The binder covers a mostly helical surface of an anti-sigma factor antagonist from Alphaproteobacteria, where leucine, isoleucine and methionine side chains lie among serines and charged residues. The binder is a nanobody, and it meets this surface with both its CDR loops and its framework.

Target sequence: MEYSLIDENDVKRVAFYGNIKASSRQKILEISKAMATSDKKEWVLDVHEFDYIDSSGLGMLIELHEEASSKGITLTITGAKPMVRRMFDLSKFDRLFKIVE

Starting nanobody: EVQLLESGGGEVQPGGSLRLSCAASGFTDSSDRSSWYRQAPGKQREWVSTIKPDGTINYAESVKGRFTISRDNAKNTLYLQMSSLRAEDTAVYYCAKLVEYEDEEYGIFMLEIYWGQGTLVTVKP

In silico complex, binder last:
């Protein structure tokens, strides 16, 4: 998995390229570091390239939520395909993230 | 049937201390990733602290040095010792457990988050 950090006015967007999985941990740590130094309070996680997500991926997104919450950052998930959206629903991710589309 | 039940909330003066407890029942693994969250009126639920299965502990910056998370695996109970309380700590406090399970329909490992009903902490202005 690769990613881009994109500034869109008052919002920081994380565009994920490919699936999040256990091997993505270093990239997730980089994003977490970027949250610690950002002045933006709204971040969007764009997951439109995710075809699936498992417990490792869900756990890493929860870690991003913990870092974001500690810095007063609100996280929104966008672009989830039907399979991925169902995984978020089964995991009750809407209690931690705003999920749109 | 799984259940999380928080207790120990109450009204305290600024600078005061409280210990919250979260009794877990119906869970087979007392060392699951366990967390405290809080929610003030009109705000989103905010992460406070996590203790991982391997014993790793993390705190939100706003509570670091004032709050201590711990667990007693024999009693299946999670604790939050709060000290040096401030008015901004006023919230309903929730415990949460993250449980990994295998989804038979999709054949993959998933996470489910279980929440308690919450216990109110009020720190007087």
């Amino acid at each position: 998995m690769e990613y881009s950090l994109i500034d869109e006015n008052d919002v920081k967007r994380v565009a994920f390229y490919g699936n999040i999985k256990a091997s993505s941990r270093q990239k997730i740590l980089e994003i977490s570091k970027a949250m610690a130094t950002s002045d933006k309070k709204e971040w969007v996680l764009d997951v439109h390239e995710f075809d699936y997500i498992d417990s490792s991926g869900l756990g890493m997104l929860i870690e991003l939520h913990e870092e974001a919450s500690s810095k007063g950052i609100t996280l929104t998930i966008t672009g989830a395909k039907p399979m991925v959206r169902r995984m978020f629903d089964l995991s009750k991710f809407d209690r931690l993230f705003k999920i749109v589309e | 049937e799984v259940q999380l039940l928080e207790s120990g909330g109450g009204e305290v003066q600024p600078g005061g201390s409280l210990r919250l407890s979260c009794a877990a029942s119906g869970f087979t693994d007392s060392s699951d990733r366990s967390s405290w969250y809080r929610q003030a009126p009109g705000k989103q639920r905010e992460w406070v602290s996590t203790i991982k299965p391997d014993g790793t502990i993390n705190y939100a910056e706003s509570v670091k040095g004032r709050f201590t998370i711990s667990r007693d695996n024999a009693k299946n109970t999670l604790y939050l010792q709060m000290s040096s309380l401030r008015a901004e700590d006023t919230a309903v406090y929730y415990c949460a457990k993250l449980v990994e399970y295998e989804d038979e329909e999709y054949g993959i490992f998933m996470l489910e988050i279980y929440w308690g009903q919450g216990t109110l902490v009020t720190v007087k202005p």

Residues are numbered sequentially along each chain, not by an antibody scheme. Every structure and every change in binding here comes from computation, not measurement.

At the start, CDR3 lies across target S55, L58, I62, M83, M87 and L96. Binder R33 and K52 form salt bridges with target glutamates, while framework Y37, W47 and W115 add aromatic packing. Each design is made from the running best, initially this starting nanobody.

The first design carries L111→F in CDR3, where leucine rests against target S55 and L58 and makes a backbone hydrogen bond to S91. Predicted affinity is lower. Phenylalanine reaches target L58 and I62 but loses that bond, suggesting that the ring shifts the loop.

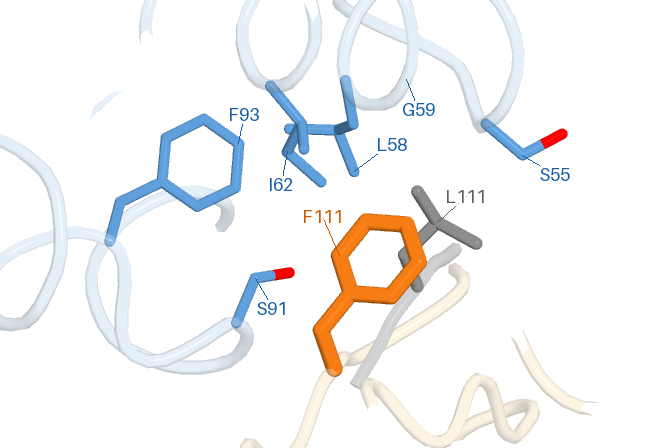
L111→F, with the old side chain gray, the new one orange, and target residues including L58, I62 and S91 blue. Each close-up shows one of several predicted models, with close polar atoms joined by dashes; some don't hold up in repeat predictions, and the text doesn't count them.

The next design combines S35→N, Y106→V and E112→N. In CDR1, S35 grazes target E66; in CDR3, Y106 covers target M83 and M87, and E112 pairs with target K92. Predicted affinity is about the same, and the edits are not kept. The new residues make faint contact at most, and although binder R45 now meets target R95, the contacts do not readily explain this tolerance.

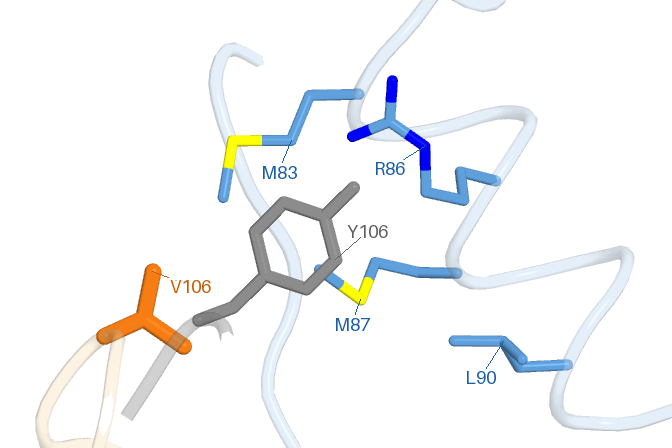
Y106→V beside target M83, R86, M87 and L90.

Y101→S replaces a CDR3 tyrosine that only brushes target L90. The design is inferior by the score. Serine has no lasting contact, but so little is lost at the interface that the ring may instead support the loop's shape.

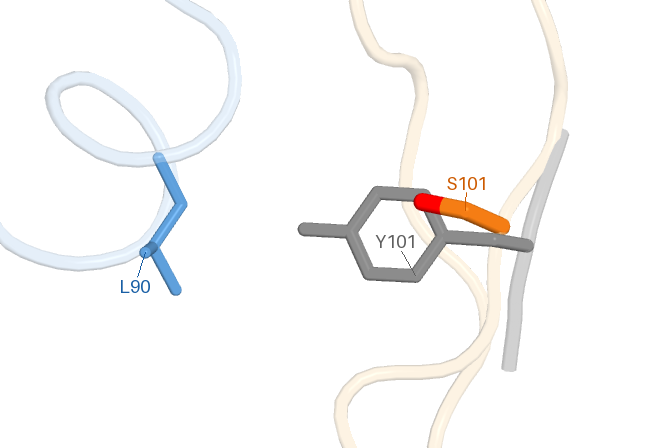
Y101→S beside target L90.

Y106→G removes the side chain lying on target M83 and M87. Predicted affinity is far lower, and no reliable binding mode emerges. Since valine was tolerated here alongside other edits, the cost may reflect glycine's flexibility as well as lost packing.

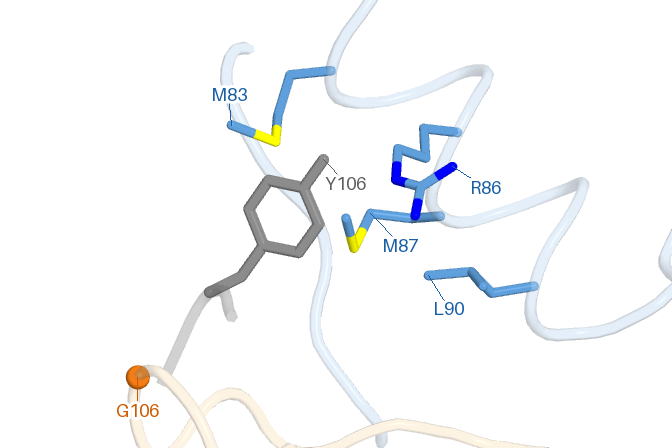
Y106→G, laid onto the earlier design's pose, near target M83 and M87.

I113→E changes a CDR3 residue seated against target I62 and L96. This design is far inferior by the score, and its placement on the target is uncertain. A carboxylate is probably costly to bury between hydrophobic side chains.

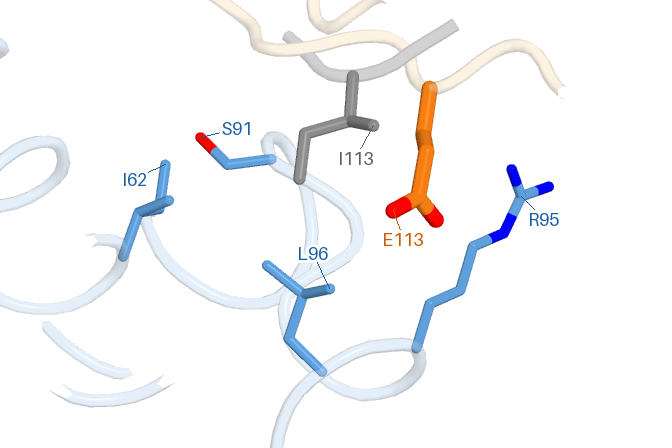
I113→E with target I62, S91, R95 and L96.

F109→D alters a CDR3 position whose backbone hydrogen-bonds to that of target S55. Predicted affinity is far higher, and this becomes the running best. Aspartate keeps the bond, and binder I113 gains a backbone bond with target S91, although binder E100 loses its hydrogen bond to target S55. A small polar residue may favor a loop shape that seats the neighboring backbone better.

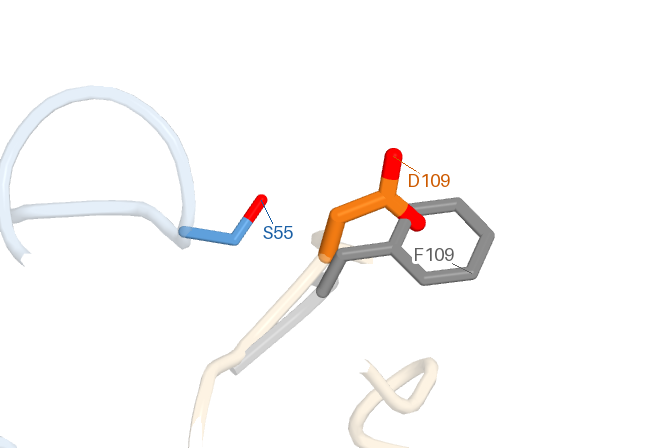
F109→D beside target S55.

With D109 in place, L98→W, E105→Y and I113→E enter CDR3 together. L98 touches target I62, E105 pairs with target R86, and I113 contacts target I62, F93 and L96 besides bonding to S91. The result is inferior by the score. Tryptophan spans target I62 and L96, tyrosine finds no steady partner, and glutamate turns to a salt bridge with target R95. That bridge seems a poor exchange for isoleucine's packing, though no edit is isolated here.

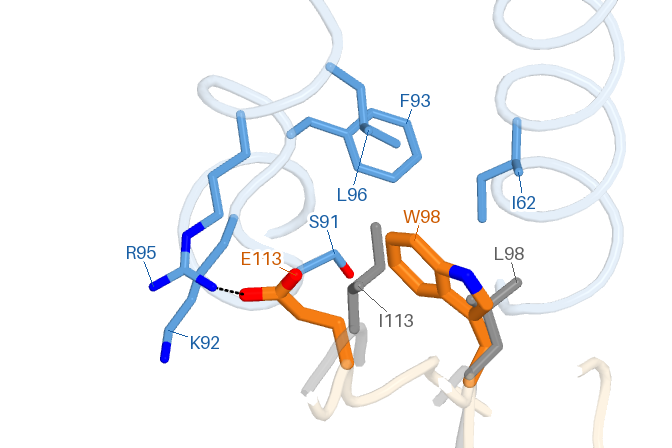
I113→E and L98→W with target I62, K92, R95 and L96.

Y106→L, M110→Q and L111→V change three CDR3 residues that between them cover target S55, L58, M83 and M87. Predicted affinity is far lower, with no dependable model of the complex. Smaller or more polar side chains plausibly leave this hydrophobic patch poorly covered.

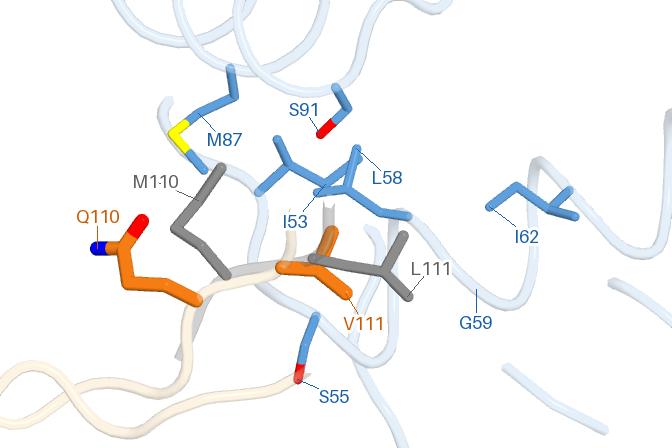
L111→V and M110→Q with target S55, L58 and M87.

L111→F returns, now alongside D109, again replacing the leucine on target S55 and L58. By the score, it is far inferior. The ring adds contacts with target G59, I62 and F93, but binder I113 loses its bond to target S91 and its packing on F93. The larger residue appears to gain contact at its neighbor's expense.

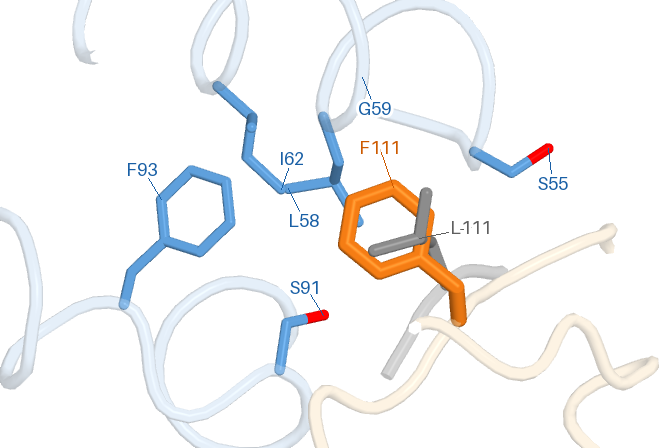
L111→F among target L58, G59, I62 and F93.

R33→S, I108→L and M110→F come next. In CDR1, R33 bridges to target E63 and E66; in CDR3, I108 touches target M87, and M110 touches target L58 and M87. Predicted affinity is much lower. Of the new residues only phenylalanine holds a contact, with target M87, and binder I113 loses its backbone bond. A displaced CDR3 is a plausible cause, but the edits cannot be separated.

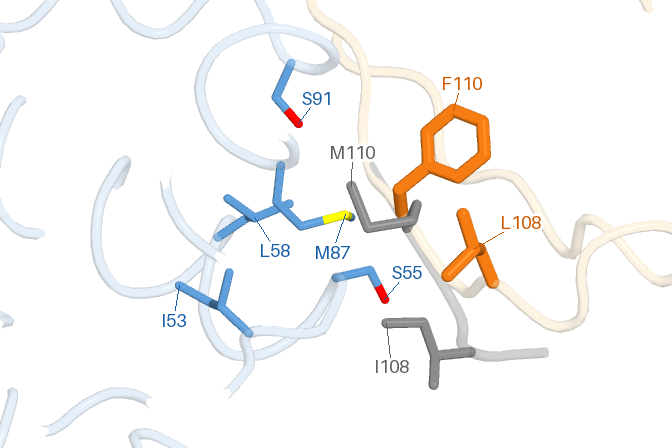
M110→F and I108→L near target I53, L58 and M87.

L111→W puts the largest side chain where leucine meets target S55 and L58. The design is far inferior by the score and cannot be placed with confidence. As with phenylalanine, excess bulk is the likely difficulty.

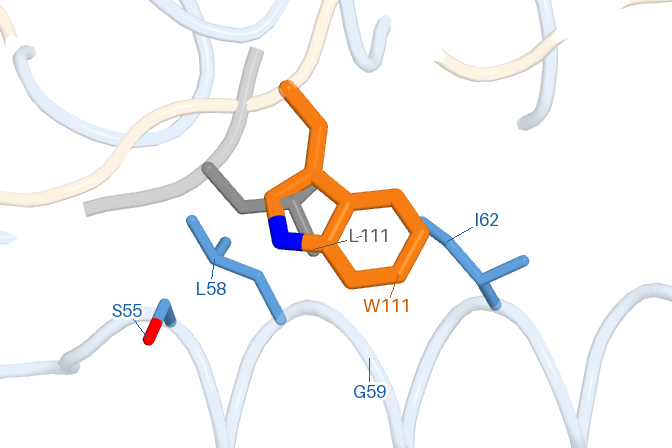
L111→W with target S55, L58, G59 and I62.

D109→Y replaces the aspartate whose backbone pairs with target S55. Predicted affinity is far lower. Tyrosine preserves that pairing, but the bond between binder I113 and target S91 disappears. Both aromatic residues at 109 lack this bond, which supports an indirect effect on loop shape.

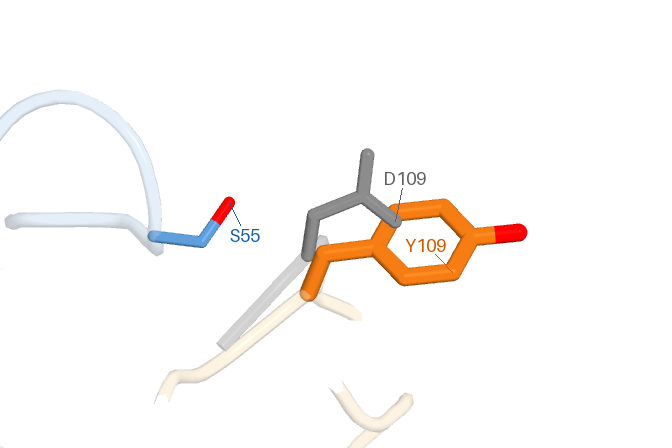
D109→Y beside target S55.

L111→T shortens the side chain against target S55 and L58. This design is inferior by the score. Threonine retains target L58 and the bond to S91 but no longer packs against S55, so it is probably too small and polar to fill the site.

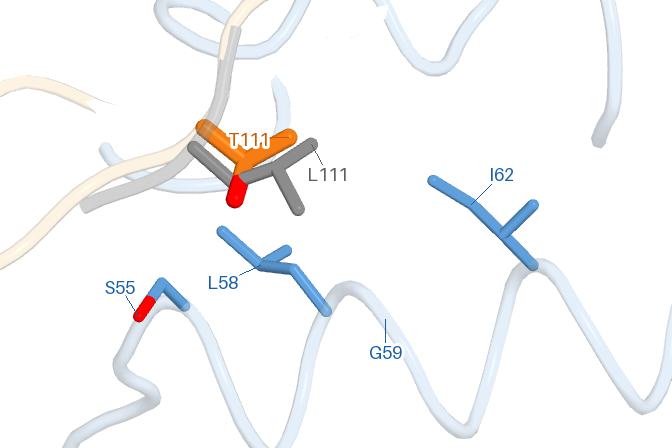
L111→T with target S55, L58, G59 and I62.

L98→Y, L111→H and I113→Y replace three aliphatic residues that together contact target S55, L58, I62, F93 and L96. Predicted affinity is far lower, and no convincing bound arrangement is found. Three rigid, partly polar rings may be too much for this nonpolar surface.

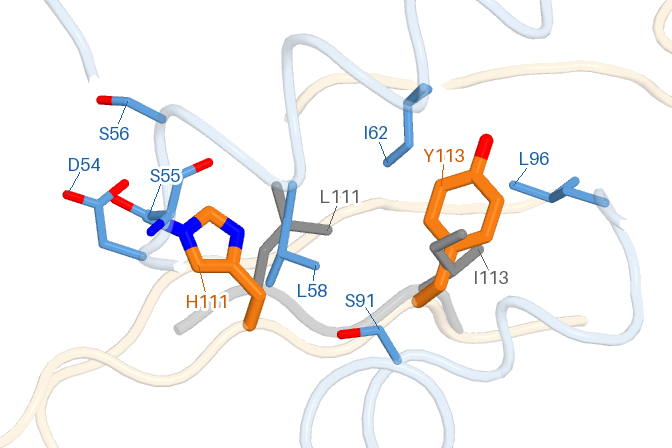
L111→H and I113→Y near target L58, I62, S91 and L96.

L98→I moves the branch point of a side chain touching target I62. The design is superior by the score and becomes the running best. Isoleucine keeps that contact, and binder L111 now reaches target I62 too, suggesting a closer fit without added volume.

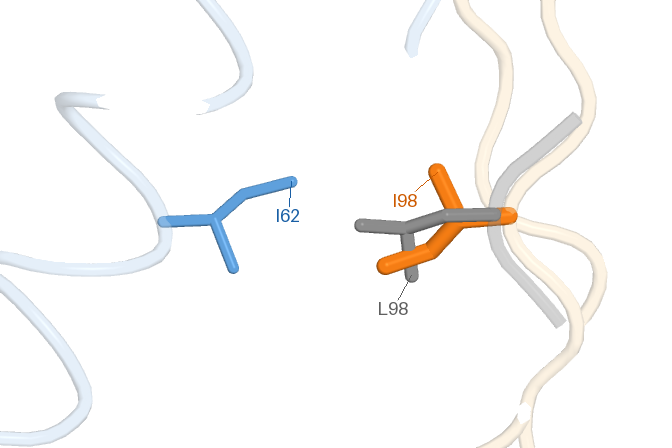
L98→I beside target I62.

Building on I98 and D109, a design adds S31→N, E102→F and E112→T. Neither S31 in CDR1 nor E102 in CDR3 has a steady partner, while E112 forms a salt bridge with target K92. Predicted affinity is higher, and all three edits join the running best. Threonine hydrogen-bonds to the backbone of target L90, while the other two remain without stable contacts. The new bond may help, but its contribution is not isolated.

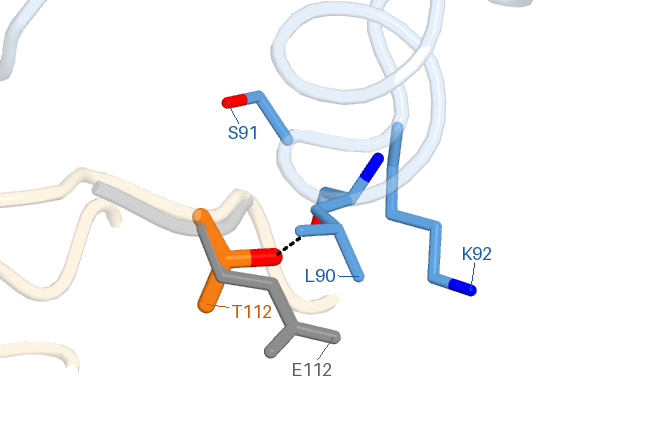
E112→T with target L90, S91 and K92.

R33→L, I108→M and I113→Y follow. R33 pairs with target E63 and E66, I108 skims target I53 and M87, and I113 sits on target I62, F93 and L96. The combination is inferior by the score. Leucine makes no steady contact, methionine reaches target Y52, D54 and M87, and tyrosine loses target F93 and the S91 bond. Binder I98 and L111 also leave target I62, perhaps crowded by the ring.

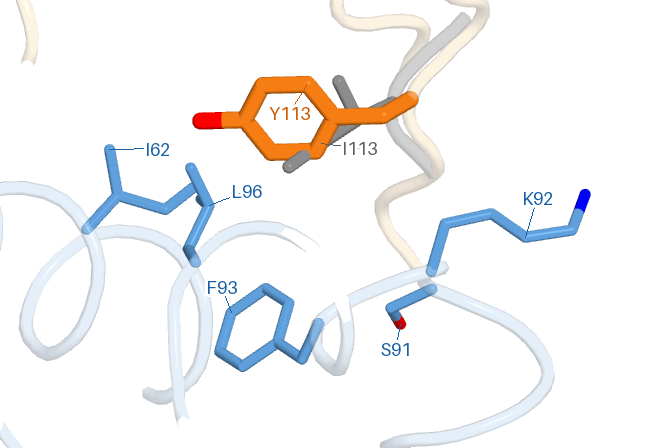
I113→Y with target I62, S91, F93 and L96.

Another design combines K52→N, Y106→F and L111→W. In CDR2, K52 lightly touches target E63, while Y106 covers target M83 and M87, and L111 meets target S55, L58 and I62. Predicted affinity is far lower. Asparagine has no stable partner, phenylalanine adds target R86, and tryptophan adds target G59, while binder I113 loses target I62. The earlier result for tryptophan alone points to crowding at 111.

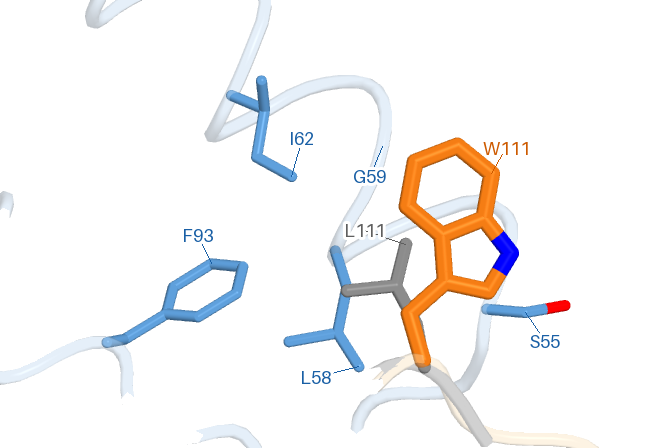
L111→W among target S55, L58, G59, I62 and F93.

R33→S, by itself, removes the arginine paired with target E63 and E66. The design is about level by the score, and the running best stands. Serine makes no lasting contact and binder T50 loses its bond to target E66, while framework Q44 gains contacts with target L75 and L96. The salt bridges may contribute little, or the new contacts may offset their loss.

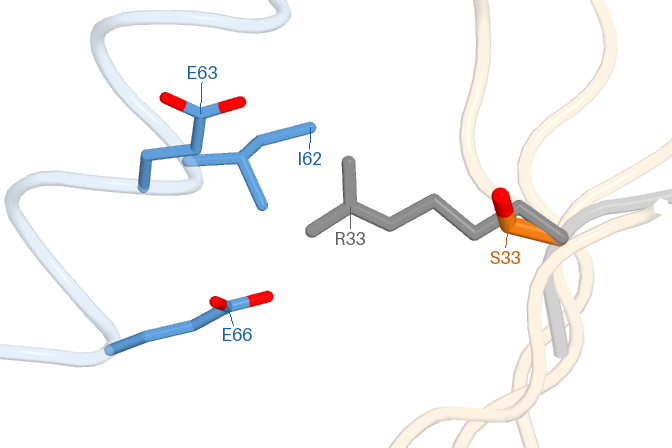
R33→S near target I62, E63 and E66.

The best design overall carries S31→N, L98→I, E102→F, F109→D and E112→T. Its interface is modelled with confidence, and its predicted affinity is far higher than that of the starting nanobody.

Final nanobody: EVQLLESGGGEVQPGGSLRLSCAASGFTDSNDRSSWYRQAPGKQREWVSTIKPDGTINYAESVKGRFTISRDNAKNTLYLQMSSLRAEDTAVYYCAKIVEYFDEEYGIDMLTIYWGQGTLVTVKP

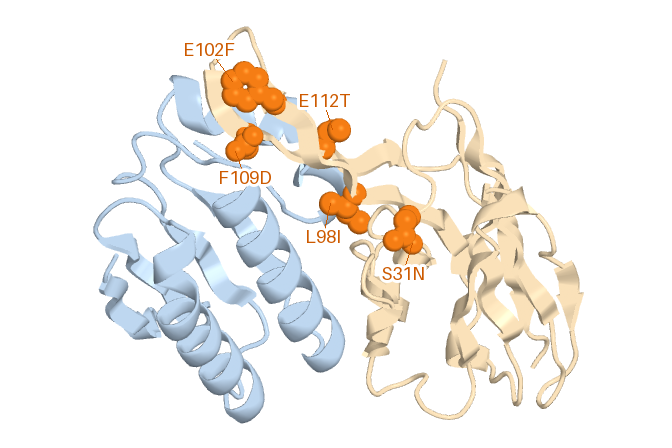
The final complex, with the target pale blue, the binder pale orange and side chains that differ from the start as orange spheres.

Against this target, the predictions favor medium-sized aliphatic residues on the patch formed by target L58, I62, F93 and L96: isoleucine at binder 98, leucine at 111 and isoleucine at 113. They also favor keeping target M83 and M87 covered, as binder Y106 and M110 do. Aspartate is preferred to an aromatic residue at binder 109, apparently because it helps the CDR3 backbone pair with target S91 while still holding S55.

The salt bridges from binder 33 and 112 appear replaceable, and threonine is compatible with 112. The predictions disfavor rings or threonine at binder 111, a negative charge at 113, glycine at 106 and serine at 101. On this surface, side chains that let their neighbors stay seated tend to fare better than larger ones that touch more of the target.